The target was a bacterial AraC family transcriptional regulator.

Target sequence: MILPTKHVRPDRALIGVGAEVIDILKRPMTISGLWDEMRGRRSLHAPNAPIDYQWFILSLDLLFTIGAVDFDRGLVRRAQS

Starting nanobody, numbered sequentially along the chain: QVQLQESGGGLVQAGGSLRLSCAASGTSISSKYAGWYRQAPGKERELVASISVFGLTNYADSVKGRFTISRDNAKNTVYLQMNSLKPEDTAVYYCAVSKGRGTLGNRDNAYWGQGTQVTVSS

Computed backbone of the complex, before any changes:
């Protein structure tokens, strides 16, 4: 089965998810809280570009790897630099 | 000092199940990639399963649908549930945990356990 979301350019989708994560993180949040907020924003503002949970998690892992977010005691937060 | 201690291996009949555990000490696994590798006699070590910091999993094709990696950050422990075991799953299984923010792709960037033997008889 070929997923229709594969026609969306992956680099644009990932950049968009990462930017939204940073924008949402005004304060530390749980993974589930961040996911709920992101889904809510996408359903209102980009209903034709639904977010996949695996893309969301991949974006978090990449943000963590580059040092843009931290994860401590169950909370995701913007990294201090 | 970081140590990874595998347990739960043993002898099992084909079609059976085992659950491997990897208890970490000296480091927290909560901000780390973790994974299971295996090495059969005369073969190269291969990745079996990995789990990312935020829970994204990856599996070797030979084990998809039969094995499940998970972690319990409160117990500082990584698990591998192995179902529907086959004789070709016979190997020493090694736990790996990343040293920093990166993945497990570079062996020098990971801590390794000493391994636990899994033997699946026909």
């Amino acid at each position: 089965m070929i997923l229709p979301t594969k026609h969306v350019r992956p680099d644009r989708a990932l950049i968009g998810v990462g930017a939204e994560v940073i924008d949402i993180l005004k304060r530390p949040m749980t993974i589930s809280g961040l996911w709920d907020e992101m889904r809510g924003r996408r359903s209102l503002h980009a209903p034709n570009a639904p977010i996949d949970y695996q893309w969301f998690i991949l974006s978090l892992d990449l943000l963590f790897t580059i040092g843009a977010v931290d994860f401590d005691r169950g909370l995701v937060r913007r990294a201090q630099s | 000092q970081v140590q990874l201690q595998e347990s739960g291996g043993g002898l099992v009949q084909a079609g059976g199940s085992l659950r491997l555990s990897c208890a970490a000490s000296g480091t927290s696994i909560s901000s780390k990639y973790a994974g299971w590798y295996r090495q059969a006699p005369g073969k190269e070590r291969e990745l079996v399963a990995s789990i990312s910091v935020f829970g994204l999993t990856n599996y070797a094709d030979s084990v998809k649908g039969r094995f499940t990696i998970s972690r319990d950050n409160a117990k500082n422990t990584v698990y591998l549930q192995m179902n529907s075991l086959k004789p070709e799953d016979t190997a020493v299984y090694y736990c790996a945990v990343s040293k920093g923010r990166g993945t497990l792709g570079n062996r020098d960037n990971a801590y390794w356990g000493q391994g636990t033997q899994v033997t699946v008889s026909s």

All structures and binding effects reported here were computed, and none was measured.

## Trial 1: positions 52 and 56

In the starting binder, p.Ser52Ala/p.Leu56Arg was predicted to reduce binding. Both mutations lay in CDR2, facing the target's helical residue Asp61. Arg56 formed a salt bridge with it and lay against the target's Leu58, both of which leucine had only grazed. However, Ala52 lacked the hydroxyl that had bonded to Asp61, and the backbone of the binder's Phe54 also lost its hydrogen bond there. The new charge pair apparently did not compensate.

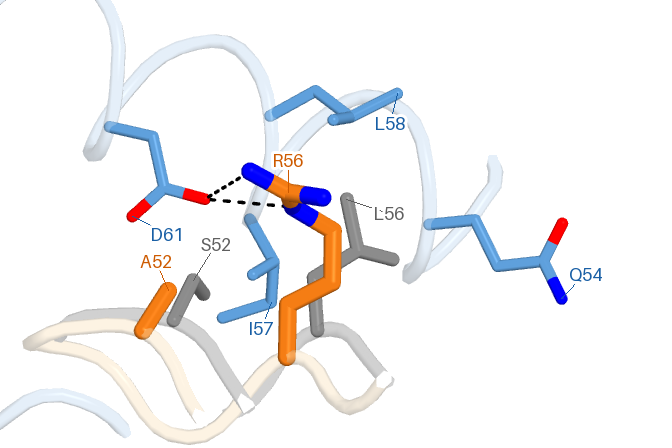
The p.Ser52Ala/p.Leu56Arg sites beside target Gln54, Ile57, Leu58 and Asp61, with old side chains gray, new ones orange and target residues blue. Each close-up shows one of several predicted models, with close polar atoms joined by dashes; some don't hold up in repeat predictions, and the text doesn't count them.

## Trial 2: position 101

The binder bearing p.Arg101Leu was predicted to engage the target far less tightly than the parent, still the starting design. In CDR3, Arg101 had formed a salt bridge with the target's Asp70, donated hydrogen bonds to the backbone of Phe64 and Val69, and rested against Phe64. No reliable complex emerged with leucine, whose side chain offers neither charge nor donors, suggesting that these polar contacts helped anchor the binder.

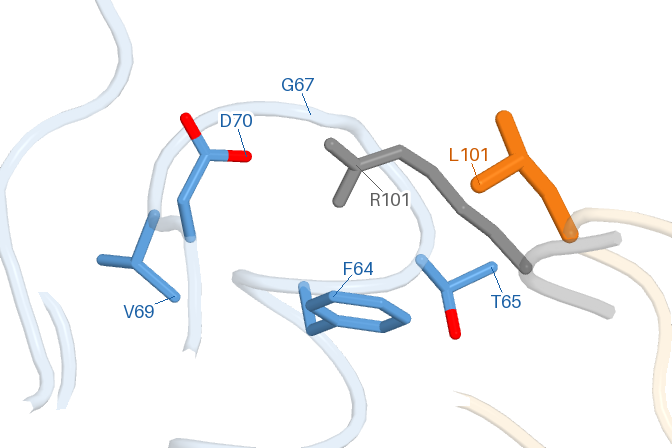
The p.Arg101Leu variant, superposed on the parent's pose, near target Phe64, Val69 and Asp70.

## Trial 3: positions 31 and 101

For p.Ser31Thr/p.Arg101Pro, computed affinity fell far below the parent's. Ser31, in the binder's CDR1, had touched the target's Phe64 and bonded to the backbone of Phe71, but the variant could not be placed with confidence. Threonine preserves a hydroxyl, whereas proline removes all of arginine's polar groups, making position 101 the likelier cause.

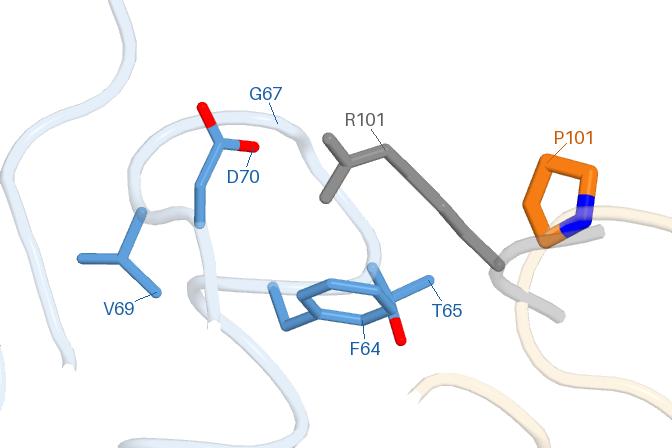
Pro101 of p.Ser31Thr/p.Arg101Pro, overlaid on the parent's pose, near target Phe64, Val69 and Asp70.

## Trial 4: positions 30, 54 and 101

With p.Ser30Trp/p.Phe54Glu/p.Arg101Phe in place, the binder was predicted to underperform the parent by a wide margin, and its pose was unresolved. The binder's Ser30 had only brushed the target's Phe71, but its Phe54 had nestled among target Ile31, Ile57, Leu60, Asp61, Phe64 and Phe71. Glutamate would bring negative charge into this largely hydrophobic site, close to an aspartate. With Arg101 also gone, no single mutation could be blamed.

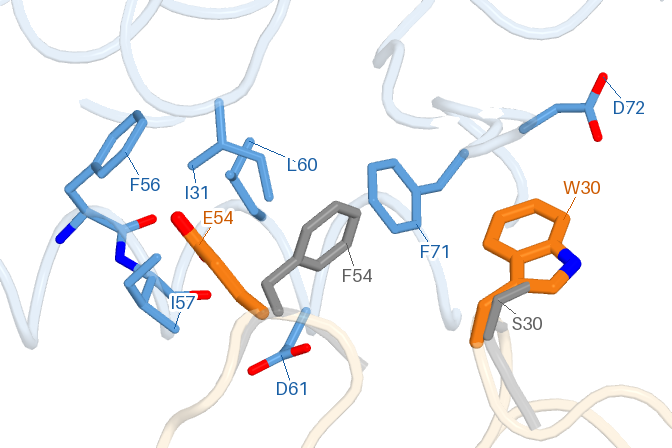
Trp30 and Glu54 of p.Ser30Trp/p.Phe54Glu/p.Arg101Phe, overlaid on the parent's pose, near target Ile31, Ile57, Leu60, Asp61 and Phe71.

## Trial 5: position 52

With p.Ser52Gly, the target was predicted to be engaged about as well as by the parent. Glycine gave up serine's hydrogen bond to the target's Asp61, and the backbone bond from the binder's Phe54 disappeared too. The binder's Tyr33 now touched and hydrogen-bonded to Asp61, which may have offset these losses. The serine thus appeared dispensable, although the parent was retained.

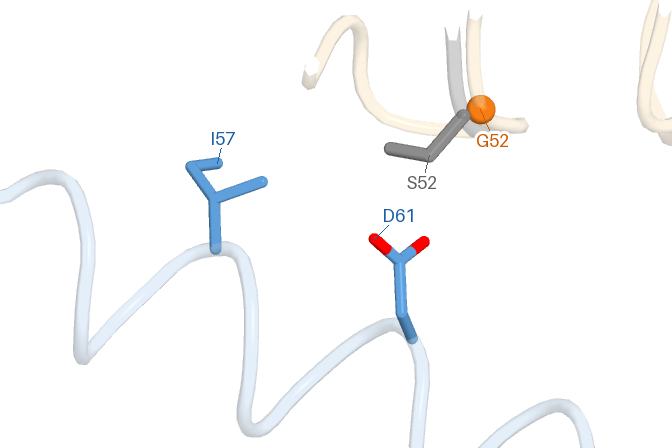
The p.Ser52Gly site beside target Ile57 and Asp61.

## Trial 6: positions 31 and 32

The p.Ser31Thr/p.Lys32Arg variant's modelled grip on the target was tighter than before, and it became the parent. Thr31 lost serine's hydrogen bond to the backbone of the target's Phe71 but lay against both Phe64 and Phe71, a setting that might suit its added methyl group. Neither lysine nor arginine at the neighbouring CDR1 position made a lasting contact, so the contacts revealed no role for Arg32.

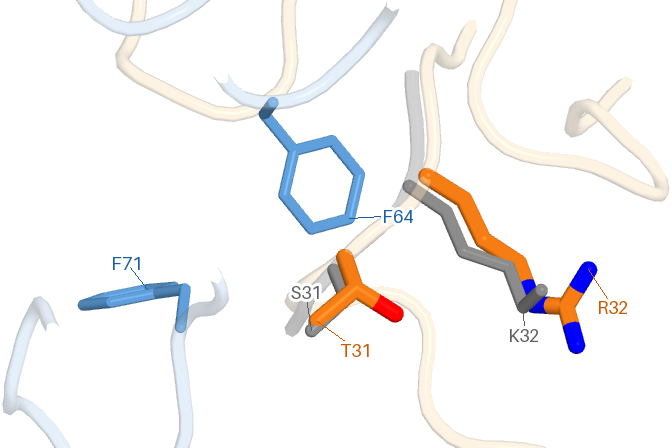
The p.Ser31Thr/p.Lys32Arg sites near target Phe64 and Phe71.

## Trial 7: position 31

In this binder, p.Thr31Ala left predicted binding essentially unaltered, and Thr31 was kept. Alanine still touched the target's Phe64 but no longer Phe71, which the binder's Val53 now contacted. Arg101 lost a backbone hydrogen bond involving the target's Thr65. Threonine's hydroxyl and extra bulk therefore seemed unnecessary, cautioning against crediting them with the preceding gain.

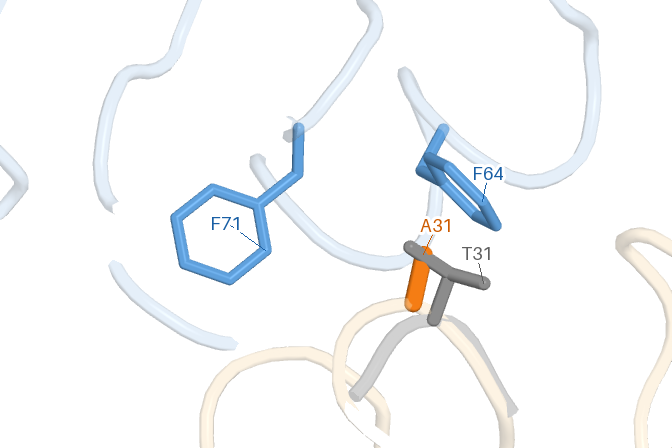
The p.Thr31Ala site beside target Phe64 and Phe71.

## Trial 8: positions 33 and 54

The binder bearing p.Tyr33Trp/p.Phe54Leu was expected to engage the target much less tightly than the parent, and it yielded no dependable pose. Tyr33, in CDR1, had only skimmed the target's Asp61 and Thr65, while Phe54 had filled the hydrophobic site. Leucine may have filled that site poorly, or tryptophan may have crowded the helix; the trial could not separate these explanations.

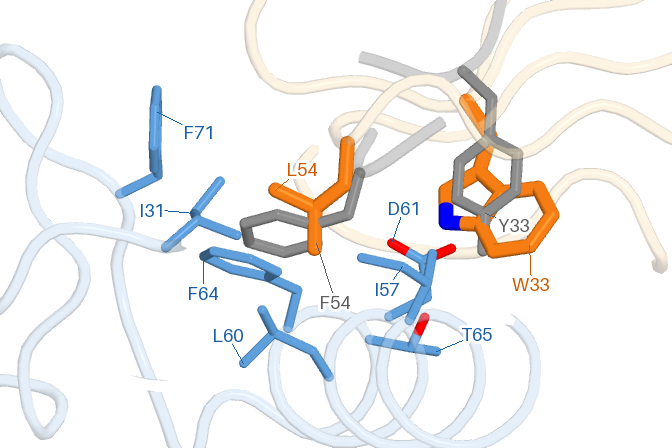
The p.Tyr33Trp/p.Phe54Leu sites with target Ile31, Ile57, Leu60, Asp61, Phe64, Thr65 and Phe71.

## Trial 9: positions 33 and 56

Predicted affinity for p.Tyr33His/p.Leu56Thr was greatly diminished relative to the parent. The binder's Leu56 had rested on the target's Gln54 and Leu58; threonine kept the Leu58 contact and added a hydrogen bond to Asp61, while His33 merely grazed Thr65. Although the binder's Val53 gained contact with Phe71, it lost its backbone bond to Asp61, Thr31 left Phe64, and the backbone bond between Arg101 and Thr65 disappeared. These scattered losses suggested a poorer overall fit.

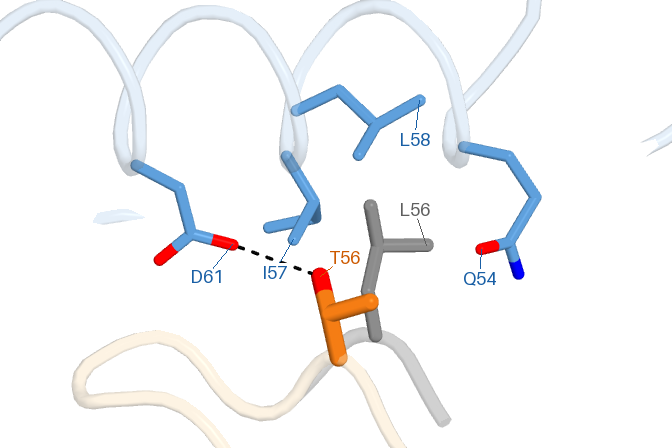
Thr56 of p.Tyr33His/p.Leu56Thr beside target Gln54, Ile57, Leu58 and Asp61.

## Trial 10: positions 33, 52 and 56

With p.Tyr33Phe/p.Ser52Gly/p.Leu56Ser in place, the binder outperformed the parent in the predictions and replaced it. Ser56 bonded to the target's Asp61 through both backbone and side chain and fitted against Ile57 and Leu58. Gly52 relinquished its predecessor's bond to Asp61, while Phe33 settled against that residue. The binder's Val53 and Phe54 gained contacts with target Phe71 and Val76, respectively, although Arg101 lost its hold on Thr65.

Smaller CDR2 side chains may have let the loop close around the aspartate. Since p.Ser52Gly alone had been neutral in an earlier parent, the gain probably involved the other mutations or the combination.

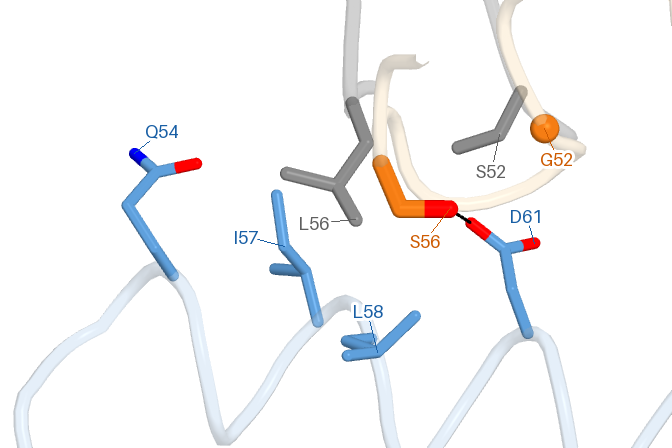
Gly52 and Ser56 of p.Tyr33Phe/p.Ser52Gly/p.Leu56Ser beside target Gln54, Ile57, Leu58 and Asp61.

## Trial 11: positions 52 and 103

With p.Gly52Thr/p.Thr103Leu, modelled engagement of the target was worse than by the parent. Thr52 touched and hydrogen-bonded to the target's Asp61, but the binder's Phe33, Val53 and Ser56 lost contact with Asp61, Phe71 and Ile57, respectively. The branched side chain may have displaced its neighbours. Position 103, in CDR3, made no persistent contact before or after, though an indirect effect remained possible.

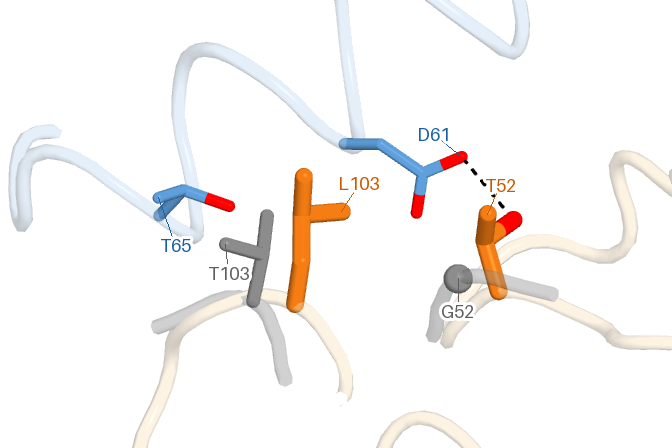
The p.Gly52Thr/p.Thr103Leu sites with target Asp61 and Thr65.

## Trial 12: positions 55 and 101

The p.Gly55Val/p.Arg101Phe variant's predicted grip was far looser than the parent's, and no credible complex was obtained. The backbone of Gly55, in CDR2, had bonded to the target's Asp61, an arrangement that valine might strain. Phenylalanine, meanwhile, could not reproduce Arg101's salt bridge to the target's Asp70 or its hydrogen bonds. Both anchoring regions may therefore have been disturbed.

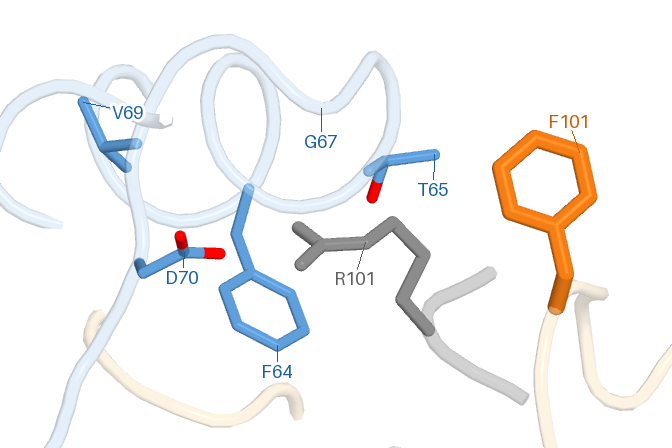
Phe101 of p.Gly55Val/p.Arg101Phe, superposed on the parent's pose, near target Phe64, Gly67, Val69 and Asp70.

## Trial 13: positions 55 and 56

In this binder, p.Gly55Phe/p.Ser56Asn reduced predicted binding. Phe55 reached the target's Ile31 and Phe71, and Asn56 kept a side-chain bond to Asp61 and contact with Ile57. However, binder residues 53 to 56 all lost their backbone hydrogen bonds to Asp61, and Phe54 left the target's Val76. The added hydrophobic contact apparently could not replace a loop whose amides converged on the carboxylate.

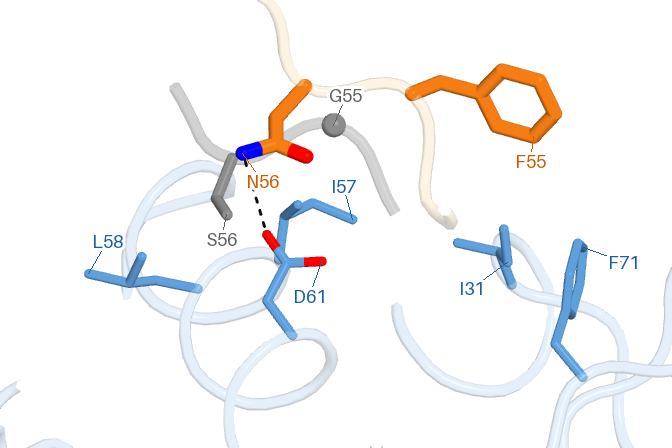
The p.Gly55Phe/p.Ser56Asn sites beside target Ile31, Ile57, Leu58, Asp61 and Phe71.

## Trial 14: position 110

The binder bearing p.Ala110Leu was predicted to engage the target more tightly than the parent, and it was carried forward. Neither residue at this CDR3 position made sustained contact with the target, and the only gain was between the binder's Phe33 and the target's Thr65. Leucine may have steadied the binder's own loops, but the contacts did little to explain the result.

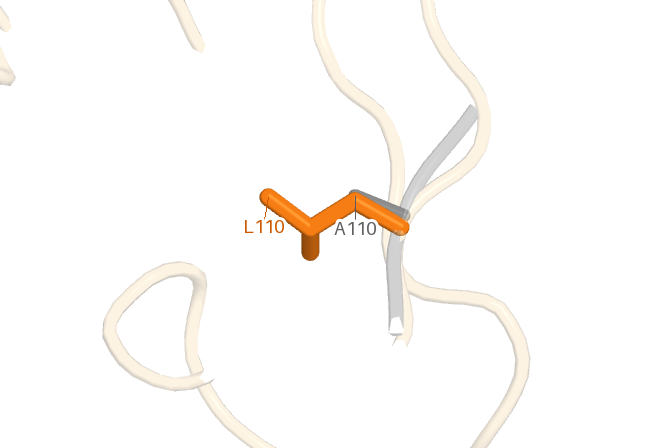
The p.Ala110Leu site, with no target residue near enough to be drawn.

## Trial 15: position 55

For p.Gly55Pro, computed affinity was diminished relative to the parent. Proline has no amide hydrogen, so it could not maintain glycine's backbone bond to the target's Asp61, and it only brushed Ile57 and Asp61. Together with the valine and phenylalanine variants, this isolated mutation suggested that the loop needed glycine's flexibility and available amide.

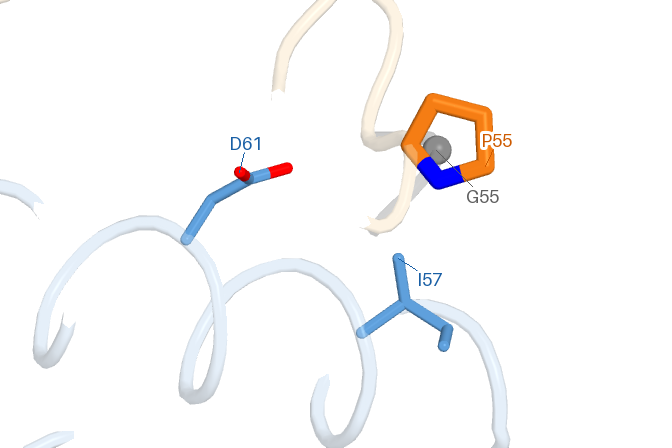
The p.Gly55Pro site beside target Ile57 and Asp61.

## Trial 16: position 101

With p.Arg101Pro in place, the binder was predicted to underperform the parent. Proline lay against the target's Phe64, Asp70 and Ala79, but arginine's salt bridge and hydrogen bonds were gone. The binder's Ser98 and Gly102 formed new contacts with Phe64, and Thr31 with Phe71, while Phe33 left Asp61 and Thr65 and Phe54 left Phe64. Unlike earlier variants lacking Arg101, this one retained a pose, perhaps because the intervening mutations supported it.

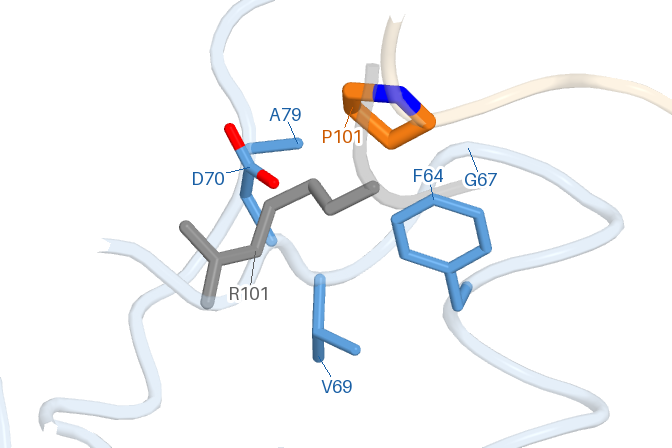
The p.Arg101Pro site near target Phe64, Gly67, Val69, Asp70 and Ala79, with the parent superposed on the new pose.

## The resulting design

The best design was that of trial 14, carrying p.Ser31Thr/p.Lys32Arg/p.Tyr33Phe/p.Ser52Gly/p.Leu56Ser/p.Ala110Leu. It was predicted to bind far better than the starting nanobody, with a confidently modelled interface.

Final sequence: QVQLQESGGGLVQAGGSLRLSCAASGTSISTRFAGWYRQAPGKERELVASIGVFGSTNYADSVKGRFTISRDNAKNTVYLQMNSLKPEDTAVYYCAVSKGRGTLGNRDNLYWGQGTQVTVSS

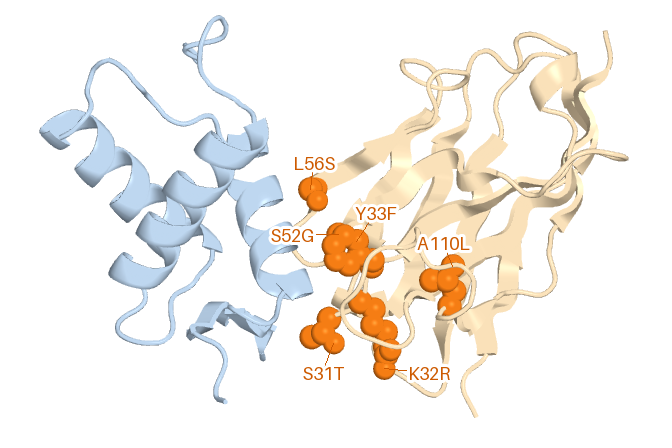
The final complex, with the target pale blue, the binder pale orange and side chains differing from the start as orange spheres.

The predictions favored a binder that gripped the target in three places. The target's Asp61 was best met by the backbone amides of binder residues 53 to 56, with glycine at 55 and, in the best combination, Gly52, Ser56 and Phe33. The hydrophobic surface spanning target Ile31, Ile57, Leu60, Phe64, Val69, Phe71 and Val76 suited the binder's aromatic Phe54, supported by Val53, although position 54 was never varied alone. The target's Asp70 and the backbone of Phe64 and Val69 called for the charge and hydrogen-bond donors of the binder's Arg101.

At the periphery, binder position 31 accepted alanine or threonine, and Leu110 was favored without touching the target. The predictions argued against replacing Arg101 with a nonpolar residue, substituting Gly55, or adding side-chain contacts at the expense of CDR2's backbone bonds to Asp61.